# Mutating a helical minibinder against a Maritimibacter DUF3299 protein

The starting design was a 63-residue, three-helix minibinder modelled against a DUF3299 domain-containing protein from Maritimibacter. All structures and binding outcomes here are predictions, with no measured affinities behind them.

Target sequence, possibly a single domain: MRSTSLLALAAFAVPTTPLWANDDPWALLAAIEVDEIISDTSYTVKKTYPDAIRNGAQEFRITGYAVPMFPGVAGRDLLLVSDMGDCPFCGQPDHGASLQIQLDEDVLIEESQRISVIGALELVDDPETWQAAILRGARIADL

Starting binder: MSRLERRMREFLEIYLEFIERRAGGDRELKEDYARIALIHFRFNFRGERLMRRVFREFLEELQ

The binder's first helix lay along a target loop, with binder residues Phe11, Ile14, Tyr15, Phe18 and Arg22 facing target Met69 through Val73. The second helix crossed the neighbouring strands, setting Ile36, Ile39 and His40 against target Val67, and Phe43 against target Leu79, Ser98, Gln100, Trp130 and Gln131. Binder Arg3 and Arg46 formed salt bridges with target Glu128 and Glu36, respectively.

Each mutant was made from, and compared with, the working design, meaning the best one so far. All mutations were in the binder.

## Leucine in place of Ile39, threonine in place of Phe55

Predicted affinity decreased. On the second helix, Leu39 kept isoleucine's packing against target Val67 and Pro88 and also reached Leu79 and Phe89, while binder His40 lost its packing on Val67. Position 55, on the third helix, had no lasting contact either way. Threonine there may have weakened the binder's own core, but the contacts left the cause unclear.

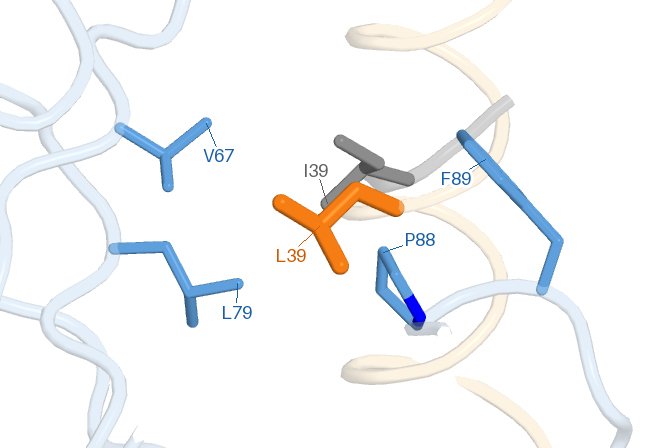
Leucine in place of Ile39 beside target Val67, Leu79, Pro88 and Phe89, with the old side chain gray, the new one orange and target residues blue. The close-ups each come from a single predicted structure, whose polar contacts are dashed; a bond that most other predictions lack is treated as absent in the text.

## Tryptophan in place of His40, phenylalanine in place of Asn44

The modelled interaction became much stronger, and this mutant became the working design. Trp40 kept histidine's hydrogen bond to the target's Val67 backbone and spread across Pro68, Met69, Asp77, Leu78, Leu79 and Gln100. One helical turn along, Asn44 had only grazed target Trp130, whereas Phe44 rested on Met69 and Gln100. Together the rings probably buried more of this partly hydrophobic surface. Binder Arg7 also gained a salt bridge to target Glu128.

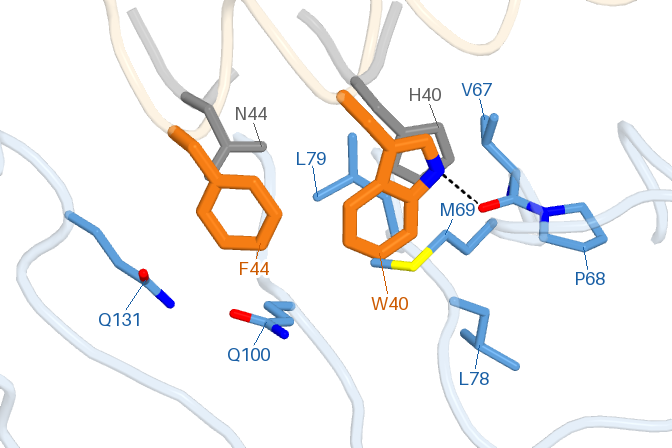
Tryptophan in place of His40 and phenylalanine in place of Asn44, with target Val67, Pro68, Met69, Leu79 and Gln100.

## Leucine in place of Arg42

Predicted affinity was essentially unchanged, so the mutation was not kept. Arginine had brushed target Trp130, and leucine only brushed Pro88 and Pro93. This second-helix position seemed too peripheral for its charge to matter much.

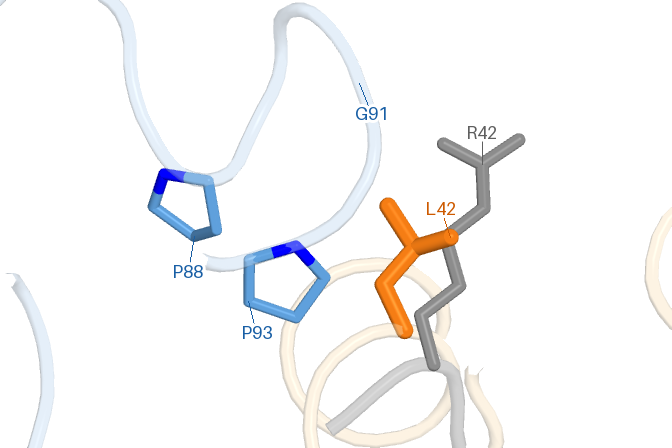
Leucine in place of Arg42, near target Pro88, Gly91 and Pro93.

## Tryptophan in place of Tyr33, isoleucine in place of Trp40

This pair sharply lowered predicted affinity. Trp33 lay on target Pro71 just as tyrosine had. Ile40 touched target Val67, Met69 and Leu79 but gave up the backbone hydrogen bond and the reach to Pro68, Asp77, Leu78 and Gln100. Binder Ile36 and Ile39 also came off Val67. The missing indole ring was the likelier cause.

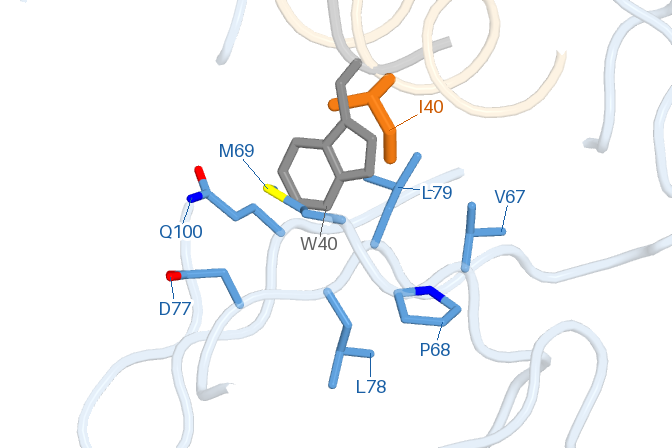
Isoleucine in place of Trp40, among target Val67, Pro68, Met69, Asp77, Leu78, Leu79 and Gln100.

## Tyrosine in place of Trp40, phenylalanine in place of Gly47

The modelled interaction held about level, and the working design stayed. Tyr40 covered much of tryptophan's site and hydrogen-bonded to the target backbone at Val67, Met69 and Leu79. In the loop after the second helix, Phe47 packed on target Ile38 and Tyr43, where glycine had made little contact. Tyrosine may have been an adequate substitute, though Phe47 could have masked a loss.

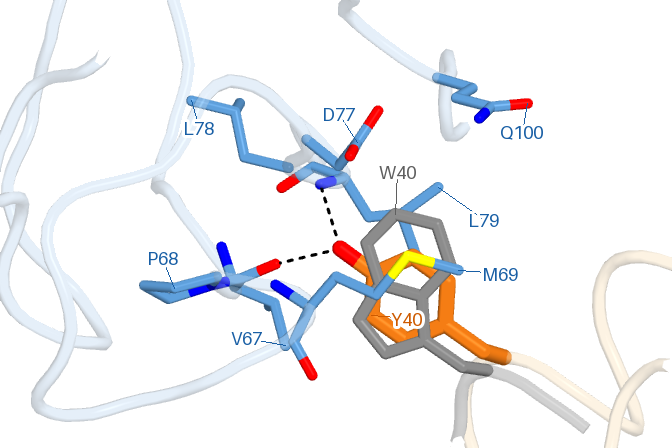
Tyrosine in place of Trp40, with target Val67, Pro68, Met69, Leu78 and Leu79.

## Aspartate in place of Phe43, methionine in place of Phe44

Predicted affinity fell steeply. Asp43 touched target Leu79 and hydrogen-bonded to Ser98, but lost the ring's packing on Gln100, Trp130 and Gln131. Met44 left target Met69 and merely skimmed Gln100 and its surroundings. Removing both rings, and bringing a charge beside a leucine, probably cost more than the new hydrogen bond returned.

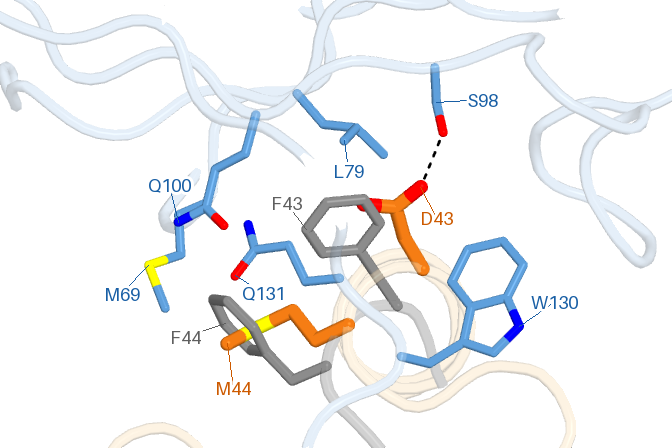
Aspartate in place of Phe43 and methionine in place of Phe44, with target Met69, Leu79, Ser98, Gln100, Trp130 and Gln131.

## Valine in place of Phe11, isoleucine in place of Gly47

The modelled interaction was far weaker. Phe11, on the first helix, had only grazed target Met69, and valine made no lasting contact, while Ile47 gained packing on target Ile38. These contacts did not explain the drop. Phe11 may have braced the binder's helices, or a β-branched residue may have strained the loop.

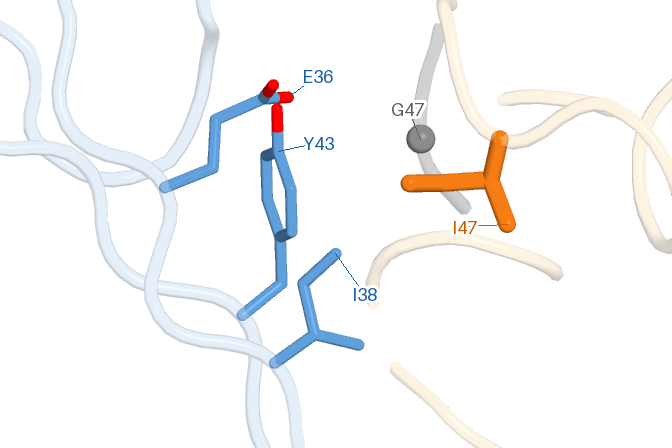
Isoleucine in place of Gly47, near target Glu36, Ile38 and Tyr43.

## Asparagine in place of Ile39, phenylalanine in place of Trp40

Here predicted affinity declined. Polar Asn39 lost isoleucine's hold on target Val67, and binder Ile36 left that residue too. Phe40 still covered target Val67, Pro68, Met69, Leu78 and Leu79, but its ring had no hydrogen-bond donor and the bond to the Val67 backbone disappeared. Either mutation could have been responsible.

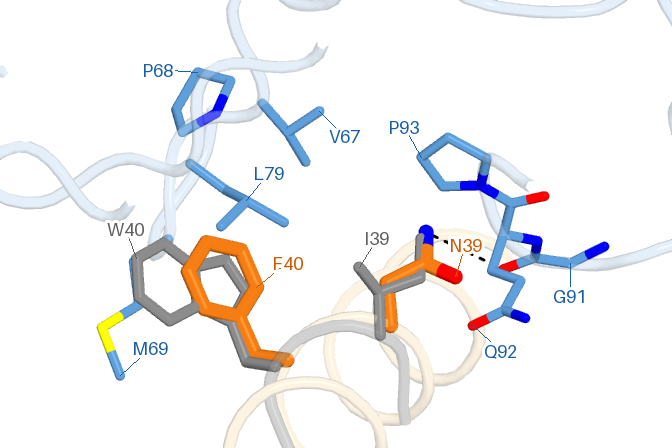
Phenylalanine in place of Trp40 and asparagine in place of Ile39, with target Val67, Pro68, Met69, Leu79 and Pro93.

## Glutamate in place of Tyr15, threonine in place of Phe18

Predicted affinity hardly moved, and neither mutation was retained. Glu15 lost tyrosine's hydrogen bond to the target's Met69 backbone and only skimmed Met69 and Phe70. Thr18 stayed on target Phe70 but left Val73. New packing by binder Arg3, Leu4 and Arg22 may have compensated, or these first-helix rings may have been contributing little.

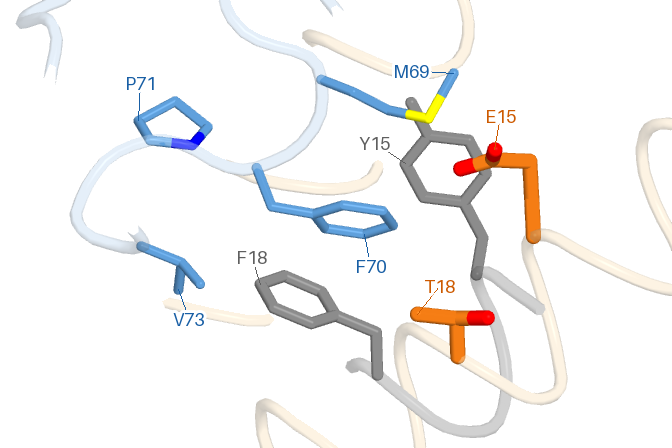
Glutamate in place of Tyr15 and threonine in place of Phe18, along target Met69, Phe70, Pro71 and Val73.

## Methionine in place of Phe44, glutamate in place of Arg46

The modelled interaction weakened, and the binder shifted on the target. Met44 traded phenylalanine's packing on target Met69 and Gln100 for a glancing touch on Met69. Glu46 stayed on target Trp130 but lost the backbone hydrogen bond with target Tyr43, and its negative charge may have been unwelcome near Glu36. Binder Arg7 also lost its salt bridge.

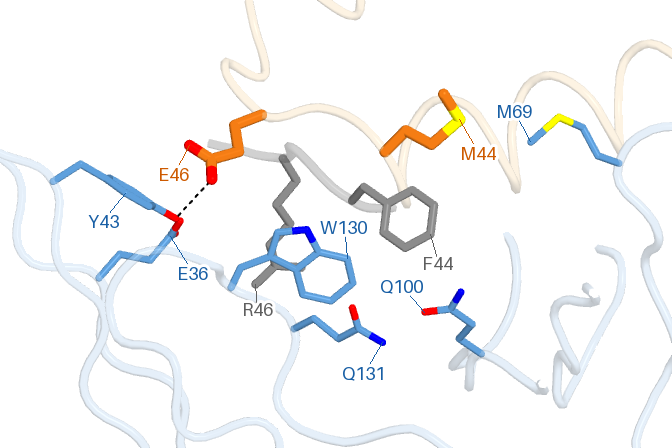
Glutamate in place of Arg46 and methionine in place of Phe44, with target Glu36, Tyr43, Met69, Gln100 and Trp130.

## Isoleucine in place of Trp40, leucine in place of Arg46

Predicted affinity dropped greatly, and the binder could not be placed reliably, so no new contacts could be read. Both mutants carrying Ile40 had now fared much worse, which pointed to the loss of tryptophan, although each included a second mutation.

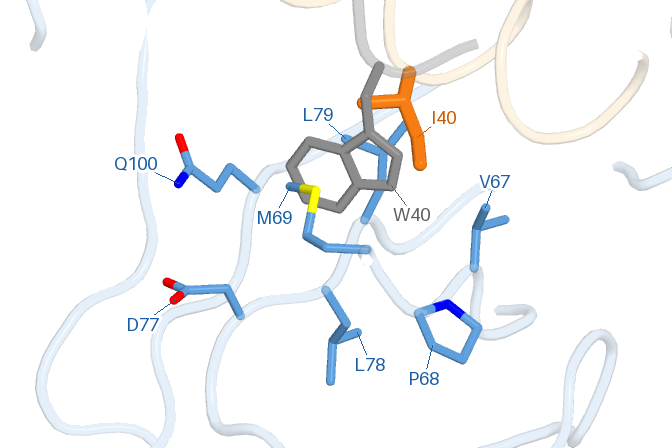
Isoleucine in place of Trp40, with target Val67, Pro68, Met69, Leu79 and Gln100.

## Glutamine in place of Phe44

On its own, this mutation decreased predicted affinity. Gln44 hydrogen-bonded to target Gln100 and made a backbone hydrogen bond with Trp130, but the ring's packing on Met69 and Gln100 was gone. Covering this patch appeared to be worth more than adding polar bonds, which must compete with water.

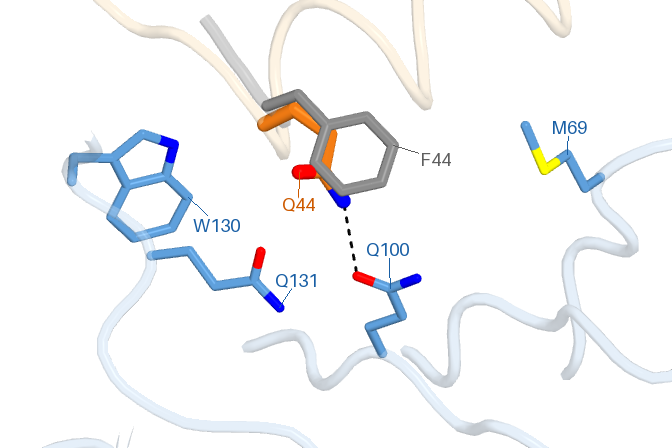
Glutamine in place of Phe44, near target Met69, Gln100, Trp130 and Gln131.

## Aspartate in place of Tyr33, glutamine in place of Phe44

The modelled interaction weakened markedly. Asp33 lost tyrosine's contact with target Pro71, and Gln44 now only brushed target Gln100, Thr129 and Trp130. Since Gln44 alone had cost less, the ring at position 33 probably helped, as aromatic rings often do against proline.

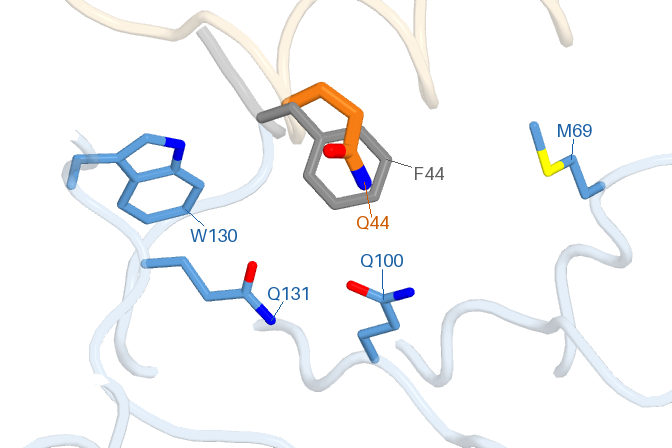
Glutamine in place of Phe44, with target Met69, Gln100, Trp130 and Gln131.

## Tryptophan in place of Phe43, proline in place of Phe44

Predicted affinity went down. Trp43 kept most of phenylalanine's contacts, gaining target Pro93 and losing Gln100. Pro44 made a backbone hydrogen bond with target Thr129 but no longer covered Met69 or Gln100. Proline, which lacks a backbone NH, may also have disturbed the end of the second helix.

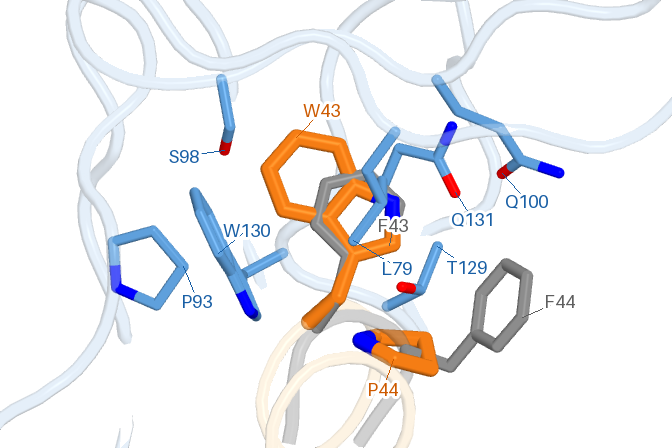
Tryptophan in place of Phe43 and proline in place of Phe44, with target Leu79, Pro93, Ser98, Gln100 and Thr129.

## Tyrosine in place of Phe18

The modelled interaction grew stronger, making this mutant the working design. Phenylalanine had packed on target Phe70 and Val73. Tyrosine lay on Phe70 and Pro71 and hydrogen-bonded to the Pro71 backbone. Because the earlier mutant with Thr18 had lost nothing overall, the gain likely came from a well-placed hydroxyl more than from ring bulk.

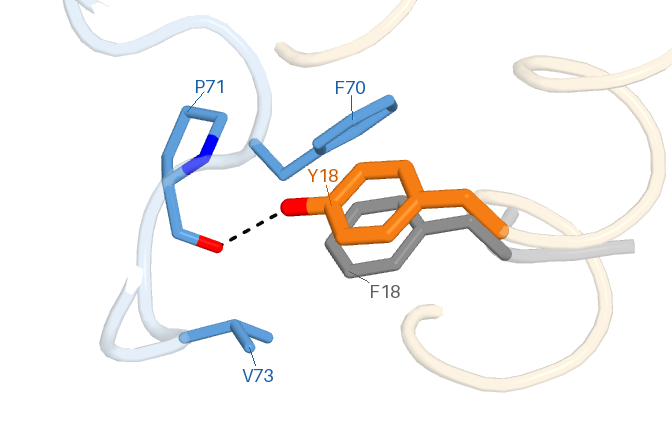
Tyrosine in place of Phe18, beside target Phe70, Pro71 and Val73.

## Lysine in place of Arg22, leucine in place of Phe45

A large decrease in predicted affinity followed, with no dependable binding arrangement. Arg22 had rested on target Gly72 and Val73, while Phe45, in the binder's loop, had scarcely touched target Glu128. Lysine kept the charge but lacked arginine's flat guanidinium group, and Phe45 may have supported the fold. Neither explanation could be singled out.

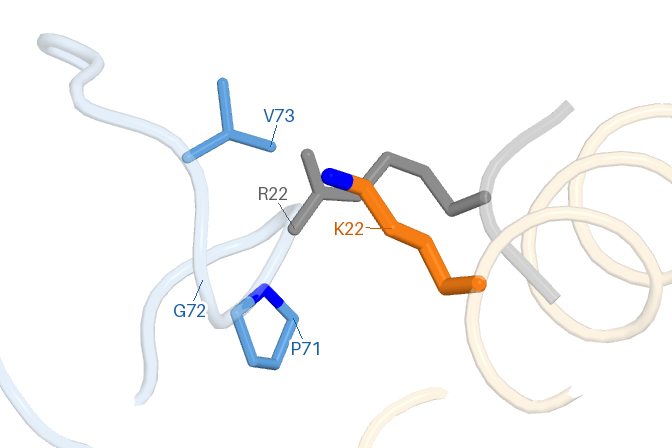
Lysine in place of Arg22, with target Pro71, Gly72 and Val73.

## Tryptophan in place of Phe43, phenylalanine in place of Arg46

The modelled interaction became weaker. Trp43 reached target Pro93 and hydrogen-bonded to Gln100, but left Leu99. Phe46 packed on target Tyr43, whereas arginine had lain against Glu36 and Trp130. Binder Arg3 and Arg7 lost salt bridges to target Glu128 and Asp126, respectively. Poorer charge pairing or an oversized ring at position 43 could account for the decline.

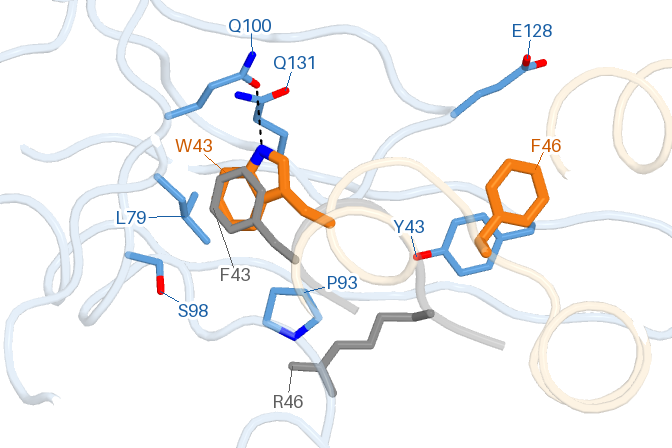
Tryptophan in place of Phe43 and phenylalanine in place of Arg46, with target Tyr43, Leu79, Pro93, Gln100 and Glu128.

## Tyrosine in place of Phe43, alanine in place of Gly47

Predicted affinity increased, and both mutations were carried forward. Binder Tyr43 preserved phenylalanine's packing on target Leu79, Ser98, Leu99, Gln100 and Gln131, and added hydrogen bonds to Gln131 and the backbones of Gln100 and Ala133. Where glycine had barely reached, Ala47 packed on the target's Tyr43 and made backbone hydrogen bonds with it and Glu36. Both plausibly helped, but neither was tested alone.

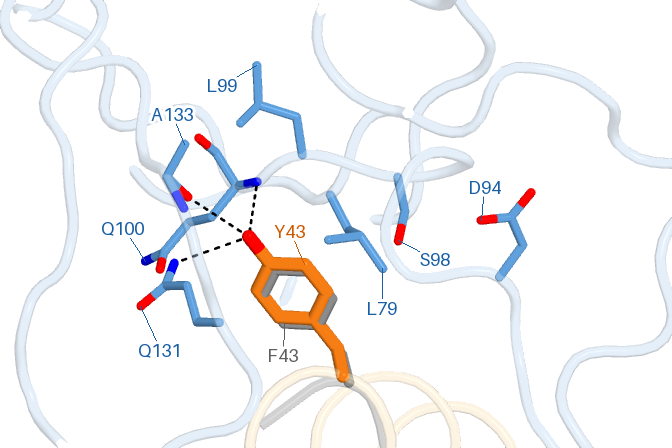
Tyrosine in place of Phe43, among target Leu79, Ser98, Leu99, Gln100, Gln131 and Ala133.

## The final design and what the target favors

The best design overall carried Tyr18, Trp40, Tyr43, Phe44 and Ala47. Its modelled interaction was much stronger than that of the starting design, and its interface was predicted with confidence.

Final binder: MSRLERRMREFLEIYLEYIERRAGGDRELKEDYARIALIWFRYFFRAERLMRRVFREFLEELQ

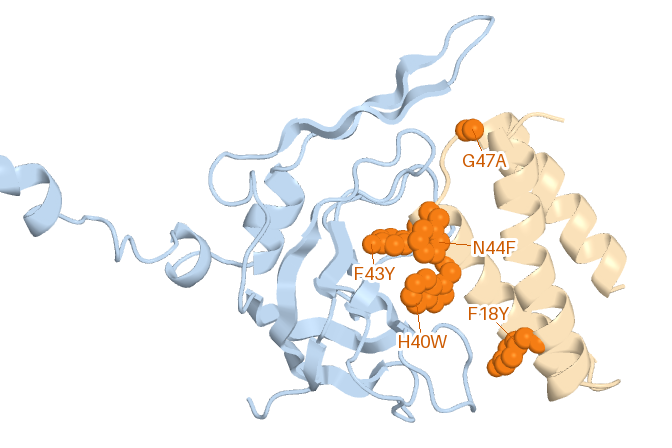
The final complex, with the target pale blue, the binder pale orange and the side chains that differ from the start as orange spheres.

The predictions favored an aromatic cluster on the binder's second helix. Position 40 was best served by a large ring able to hydrogen-bond to the target backbone around Val67: tryptophan, or possibly tyrosine. Position 43 suited tyrosine, which packed on target Leu79 while bonding to nearby polar groups. Position 44 favored phenylalanine over target Met69 and Gln100.

Around that cluster, the predictions favored tyrosine at binder position 18 and a ring at 33, both against target Pro71, with isoleucine at 39 and alanine at 47. Binder arginines at 3, 7 and 46 faced acidic target residues, and Arg22 met the target's Gly72. Positions 15 and 42 appeared more tolerant.

The predictions argued against isoleucine at 40, aspartate at 33 or 43, tryptophan at 43, non-aromatic residues at 44, and replacing Arg22 or Arg46, although most of this evidence came from paired mutations. They also suggested caution in shrinking binder Phe11, Phe45 or Phe55, which made little or no target contact but may have held the binder in shape.